# Tuning a minibinder against a Methylobacterium solute-binding protein

The starting design is a 64-residue minibinder aimed at a family 3 extracellular solute-binding protein from an unclassified Methylobacterium. All structures and binding outcomes here are computed, not measured.

Target sequence, possibly one domain of the protein: MPVDATRRQVIDFGPGYYDLESTYLVSAGAGITNVAQVDRPGLRVLAIDGTTTLRASARTLTHTQPVAVPSVAEAVARMRAGQADAFALSRDTLRPVVPQVPGSRIVAGGFQQTQVAVAIPKGRPAALARVTAWLDGAKRTGVVRRIFDARGFRDDAVAR

Starting binder: MDILEFAKSNGGVIELDENIYVAPINKDIDDFEFALKAKRQAENLKDILSEDKGLFKKVRLIDH

The binder's second strand pairs with a target strand, with backbone hydrogen bonds from binder A23 and I25 to target A119 and A117. Its second helix runs from polar contacts around target T53 and D92 to a hydrophobic patch around target W134, V144 and I147. The first helix and several loops complete the interface.

Each variant is compared with the baseline, the best design so far, and a mutation is carried forward only if it ranks higher.

## The helices and the pairing strand

F6L, in the binder's first helix, is predicted to be tolerated. Phenylalanine packs against target I11, A119 and P121, whereas the smaller leucine only grazes I11 and A119. The full aromatic contact appears dispensable, though the baseline keeps F6.

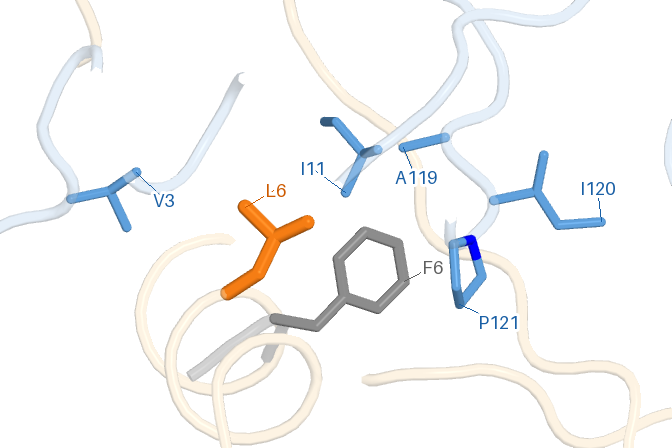
F6L near target I11, A119 and P121, with the old side chain gray, the new one orange and target residues blue. These views use one predicted model apiece and draw its polar contacts as dashes; only those that persist from model to model count as bonds in the text.

L49N, in the second helix, ranks far lower. Leucine makes only glancing contact with target W134, yet with asparagine the binder cannot be placed reliably. A polar amide may disrupt hydrophobic packing within the binder itself.

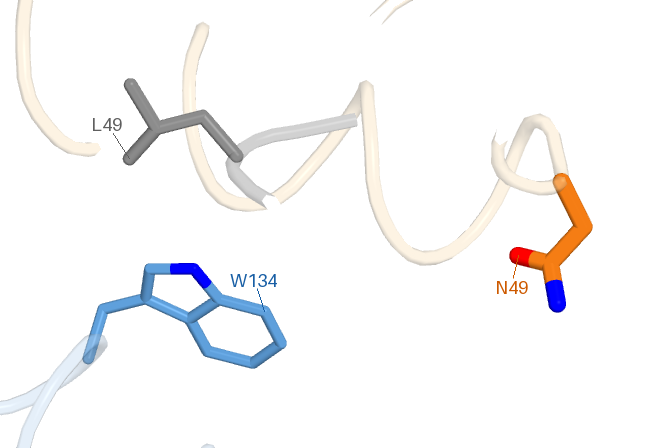
L49N beside target W134, with the variant overlaid on the earlier pose.

E33M, earlier in that helix, leaves computed binding about the same. Glutamate hydrogen-bonds to target T53 and rests against target L89, while methionine finds no lasting contact. Those interactions seem to contribute little in this baseline, which stays as it is.

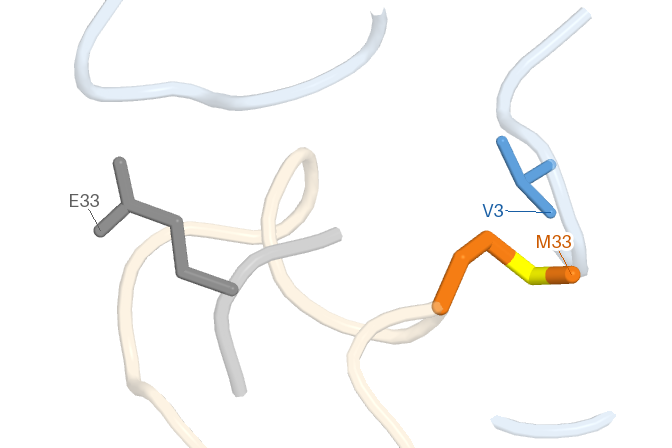
E33M with target V3, the old binder overlaid on the new pose.

With D52E, in the loop after the second helix, the ranking is essentially unchanged. Aspartate brushes target W134, and the longer glutamate makes no stable contact. The swap preserves the charge and gives up little.

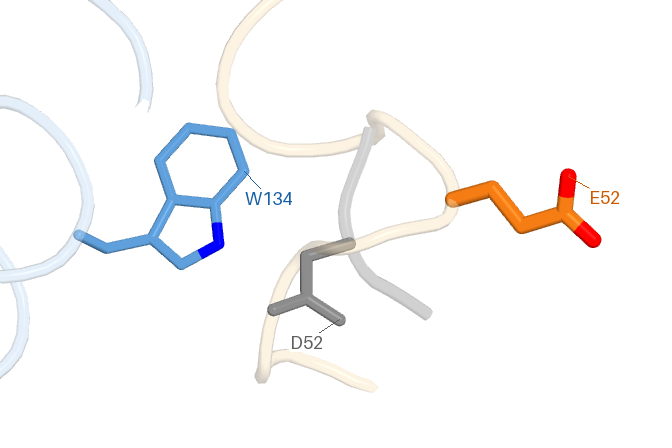
D52E beside target W134.

I20P, in the pairing strand, is predicted to be severely damaging. Isoleucine lies against target A127, but the proline variant has no dependable pose. Proline lacks a backbone NH and restricts backbone angles, so it probably distorts the strand.

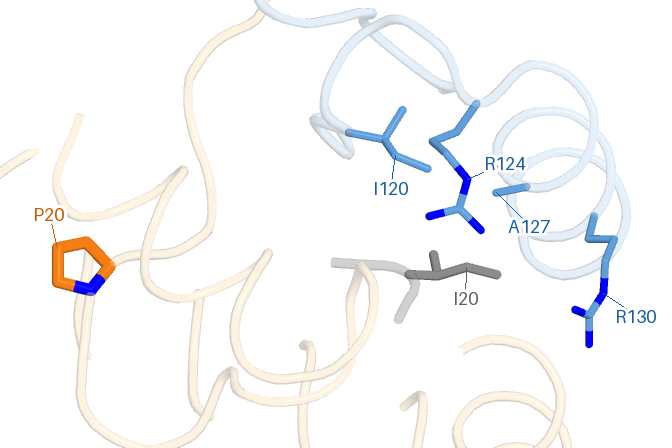
I20P near target I120, R124, A127 and R130, overlaid on the earlier pose.

S9T, in the first helix, is predicted to be neutral. Serine only skims target R7, and threonine has no regular partner, as befits a position at the edge of the interface.

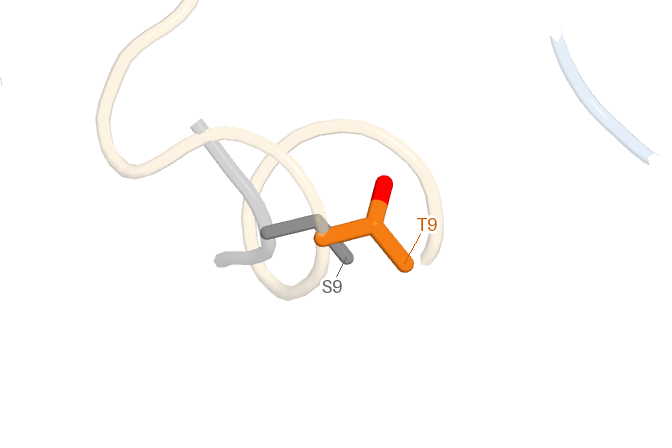
S9T, with no target residue close enough to draw.

## The second helix and its surroundings

K37N makes the modelled interaction much stronger and becomes the baseline. Lysine packs against target L20, hydrogen-bonds to target S90 and forms a salt bridge with target D92. Asparagine only lightly touches these and target T93, and binder K27 also loses its hydrogen bonds to target Q115.

The contacts therefore do not explain the gain. One possibility is that fitting a long, charged side chain here costs more in lost water and flexibility than the salt bridge repays.

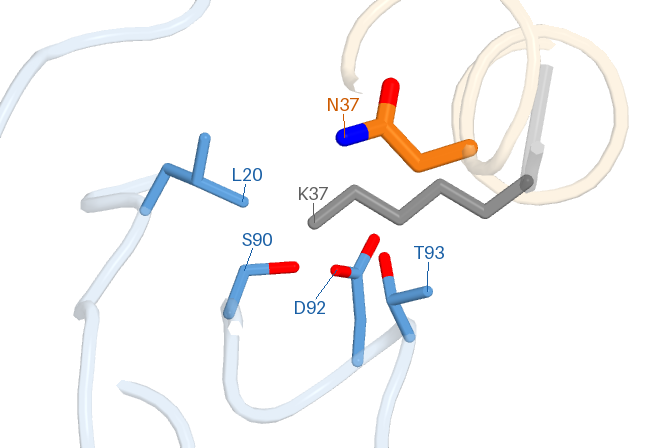
K37N among target L20, S90, D92 and T93.

Computed binding goes down sharply with L49Y. Leucine just reaches target V131 and W134; tyrosine packs against W134, but the binder shifts. Binder A23 and I25 lose their backbone hydrogen bonds, and binder Y21 pairs with target A119 instead. The local contact seems a poor trade for the original strand alignment.

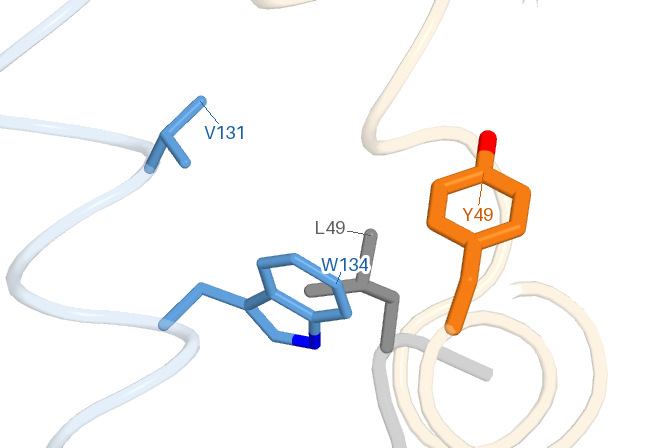
L49Y beside target V131 and W134.

E33D ranks lower. Aspartate keeps the hydrogen bond to target T53, adds packing against target L89 and S90, and bonds to the S90 backbone. These additions do not account for the decline, although aspartate is generally less favorable in a helix than glutamate or methionine.

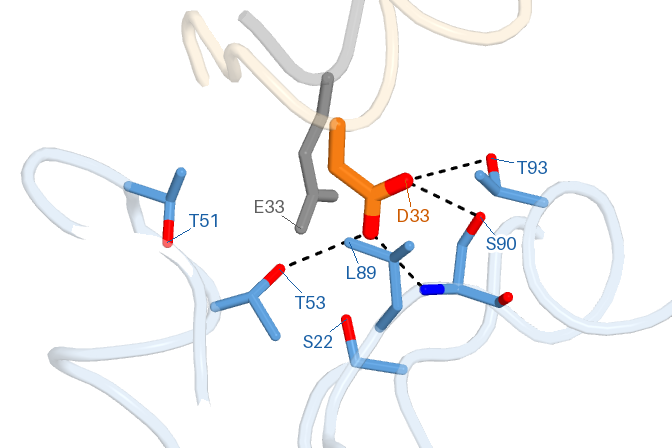
E33D near target T53, L89 and S90.

I48M is expected to reduce affinity. The binder's isoleucine sits against target Y17, V144 and I147, with a backbone hydrogen bond to target W134. Methionine retains the packing and extends it to W134, but that bond disappears, as does the contact between binder L45 and target Y17. A flexible, unbranched chain may fit this patch less snugly.

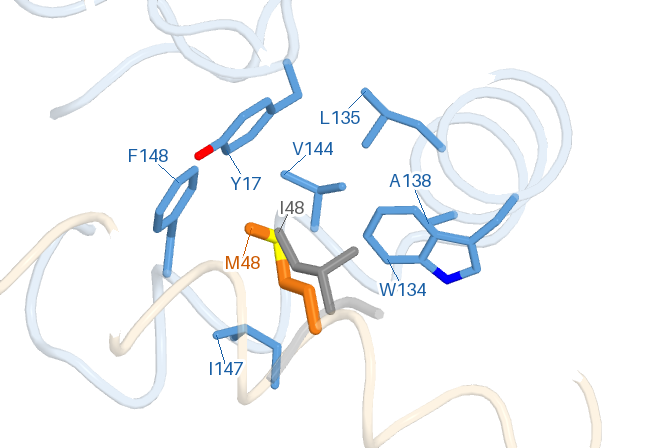
I48M among target Y17, W134, V144 and I147.

V59K, in the binder's C-terminal stretch, ranks far lower. Neither residue holds a contact with the target, so the interface offers no direct explanation. Valine may support the binder's fold in a way that charged lysine cannot.

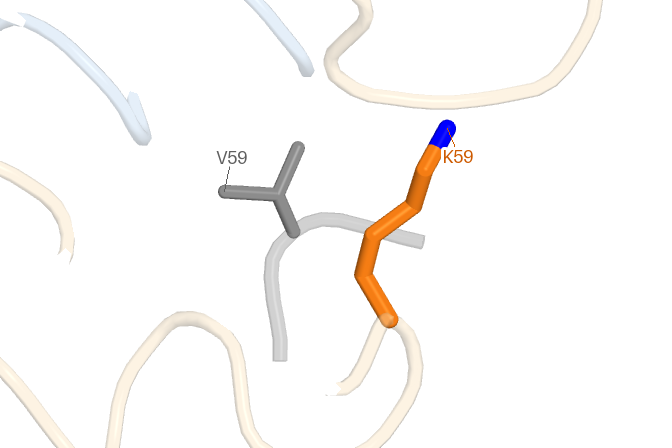
V59K, with the old binder overlaid on the new pose and no target residue close enough to draw.

The modelled interaction gets weaker with E51F, near the end of the second helix. Glutamate lies along target W134, V143 and I147 and forms a salt bridge with target R146. Phenylalanine keeps only W134 and V143, and the binder shifts out of its original strand pairing. This site appears to suit a side chain with both a nonpolar stem and an acidic tip.

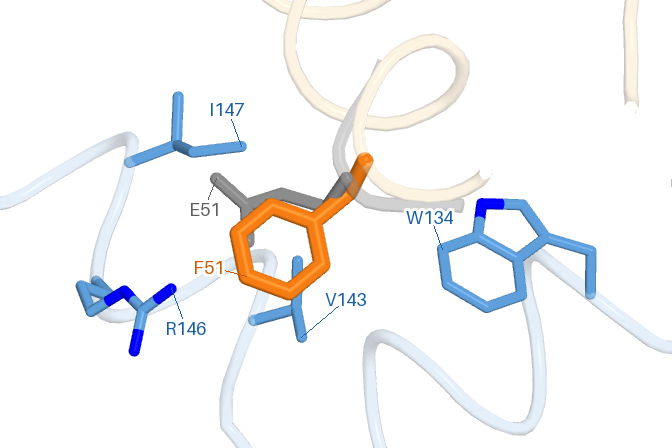
E51F near target W134, V143, R146 and I147.

I48V is predicted to be damaging. Valine preserves the backbone hydrogen bond to target W134 and the packing on target V144 and I147, but no longer reaches target Y17. Together with the methionine result, this suggests that both isoleucine's length and its branching matter.

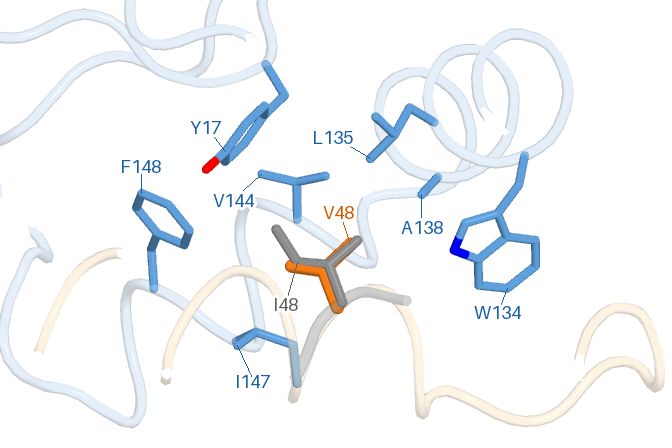
I48V among target Y17, W134, V144 and I147.

L49V is expected to reduce affinity greatly. Valine packs on target W134, which leucine only brushes, but the pose moves and the strand pairing slips as it does with tyrosine. Polar, larger and smaller replacements all fare badly, so leucine's particular shape probably helps hold the binder in its binding arrangement.

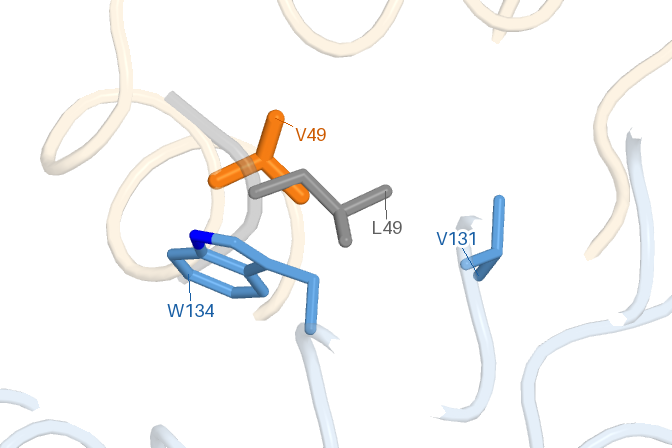
L49V beside target V131 and W134.

With E33N, computed binding goes down. Like aspartate, asparagine keeps the hydrogen bond to target T53 and adds contacts with target L89 and S90. Elsewhere, binder D30 and Q41 lose hydrogen bonds to target T52 and D92, while binder K27 regains its bonds to target Q115. Both short side chains rank lower regardless of charge, hinting that length or helix preference matters. The tolerated methionine was tried before K37N, however, so that comparison is imperfect.

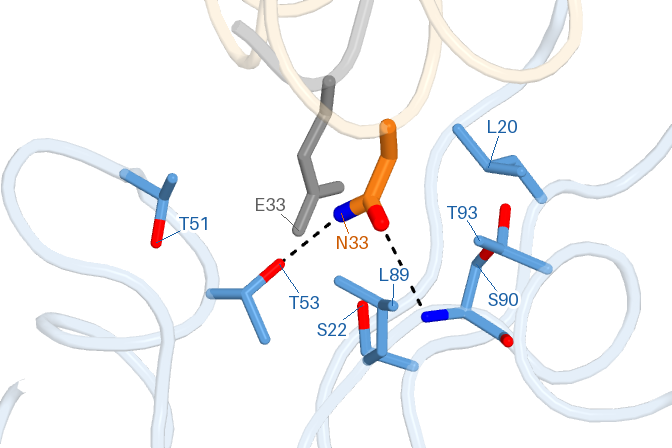
E33N near target T53, L89 and S90.

## The helix faces and flanking loops

L4H, in the first helix, ranks lower. Neither leucine nor histidine engages the target consistently, leaving the result unexplained by contacts. The more polar histidine may pack less well within the binder.

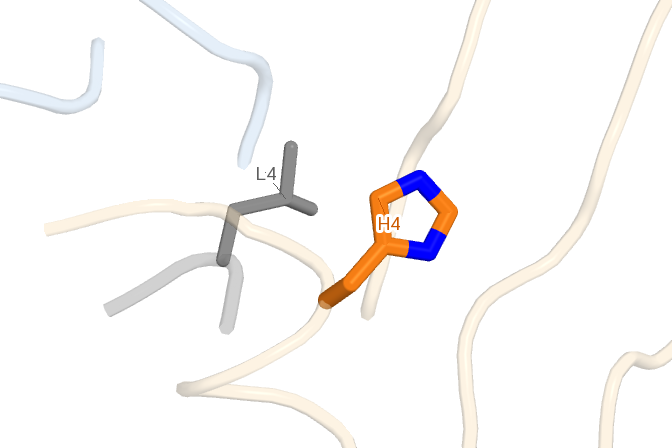
L4H, with the old binder overlaid on the new pose and no target residue close enough to draw.

Q41F, in the second helix, is predicted to be advantageous and joins K37N in the baseline. Glutamine packs against target Y18 and hydrogen-bonds to target D92. Phenylalanine gives up that bond but reaches target L20 and V116 as well as Y18, while the backbone hydrogen bond to target Y17 persists. Covering this nonpolar surface with a ring plausibly outweighs the lost polar contact, though contacts also change elsewhere, including restored bonds between binder K27 and target Q115.

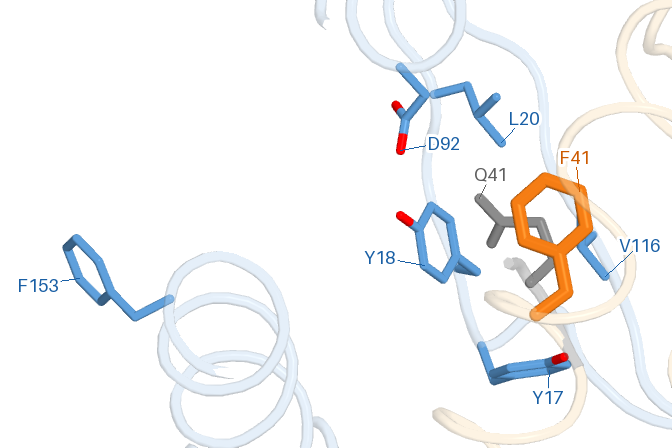
Q41F among target Y17, Y18, L20, D92 and V116.

F56K, in the loop after the second helix, weakens the modelled interaction. Phenylalanine nestles against target R130, V131 and W134, whereas lysine makes no lasting contact and the binder shifts. The likely costs are lost aromatic packing and a positive charge introduced near R130.

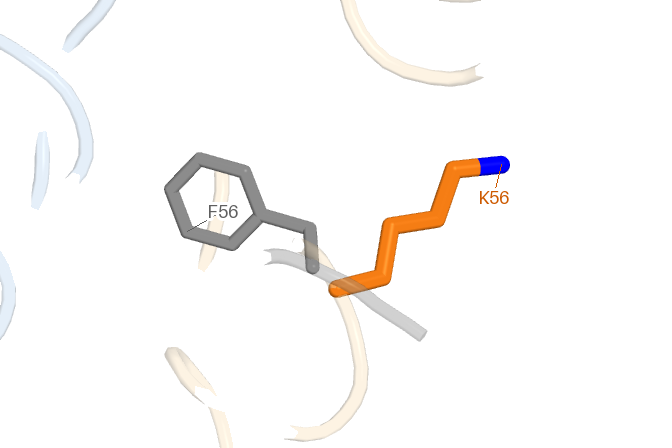
F56K, with the old binder overlaid on the new pose and no target residue close enough to draw.

N19D, just before the pairing strand, is predicted to be tolerated, with no clear gain. Aspartate keeps the backbone hydrogen bond to target R124 and adds a salt bridge to it, while binder R40 loses one with target D155. The changes may offset each other, and the baseline keeps N19.

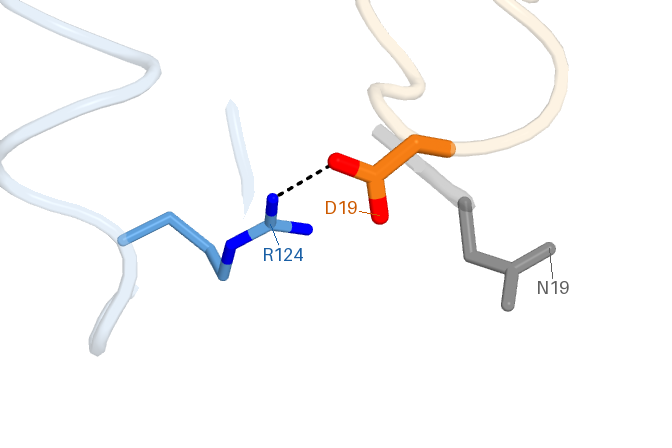
N19D beside target R124.

## The resulting interface

The best design is K37N+Q41F, which ranks far higher than the start and has a confidently predicted interface. In this model, binder N37 hydrogen-bonds to target T93.

Final sequence: MDILEFAKSNGGVIELDENIYVAPINKDIDDFEFALNAKRFAENLKDILSEDKGLFKKVRLIDH

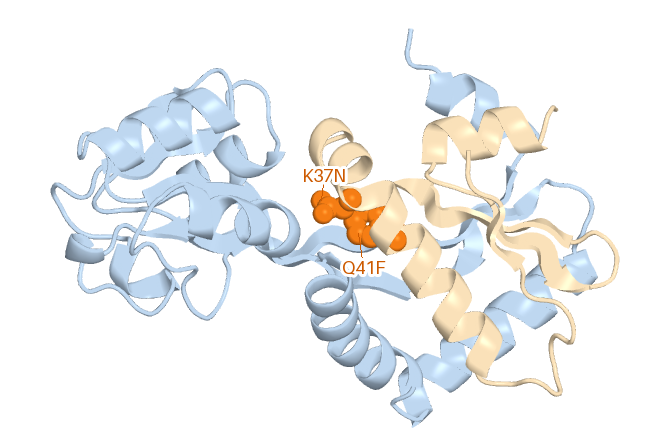
The final complex, with the target pale blue, the binder pale orange and the side chains changed by K37N+Q41F as orange spheres.

## What this target wants from a binder

The predictions favor a binder strand whose A23 and I25 pair with target A119 and A117, with no proline at binder position 20. Along the binder's second helix, they favor asparagine over lysine at 37, an aromatic ring at 41 against target Y18, L20 and V116, and isoleucine at 48 against target V144 and I147. Around target W134, they favor glutamate at binder position 51, reaching target R146, and phenylalanine at 56.

Binder L4, L49 and V59 are best kept despite little or no target contact, and aspartate and asparagine are best avoided at 33. Binder positions 6, 9, 19 and 52 accept the conservative changes tried. Extra contacts or salt bridges alone are no guarantee of better predicted binding, and every variant that realigns the strand pairing ranks lower.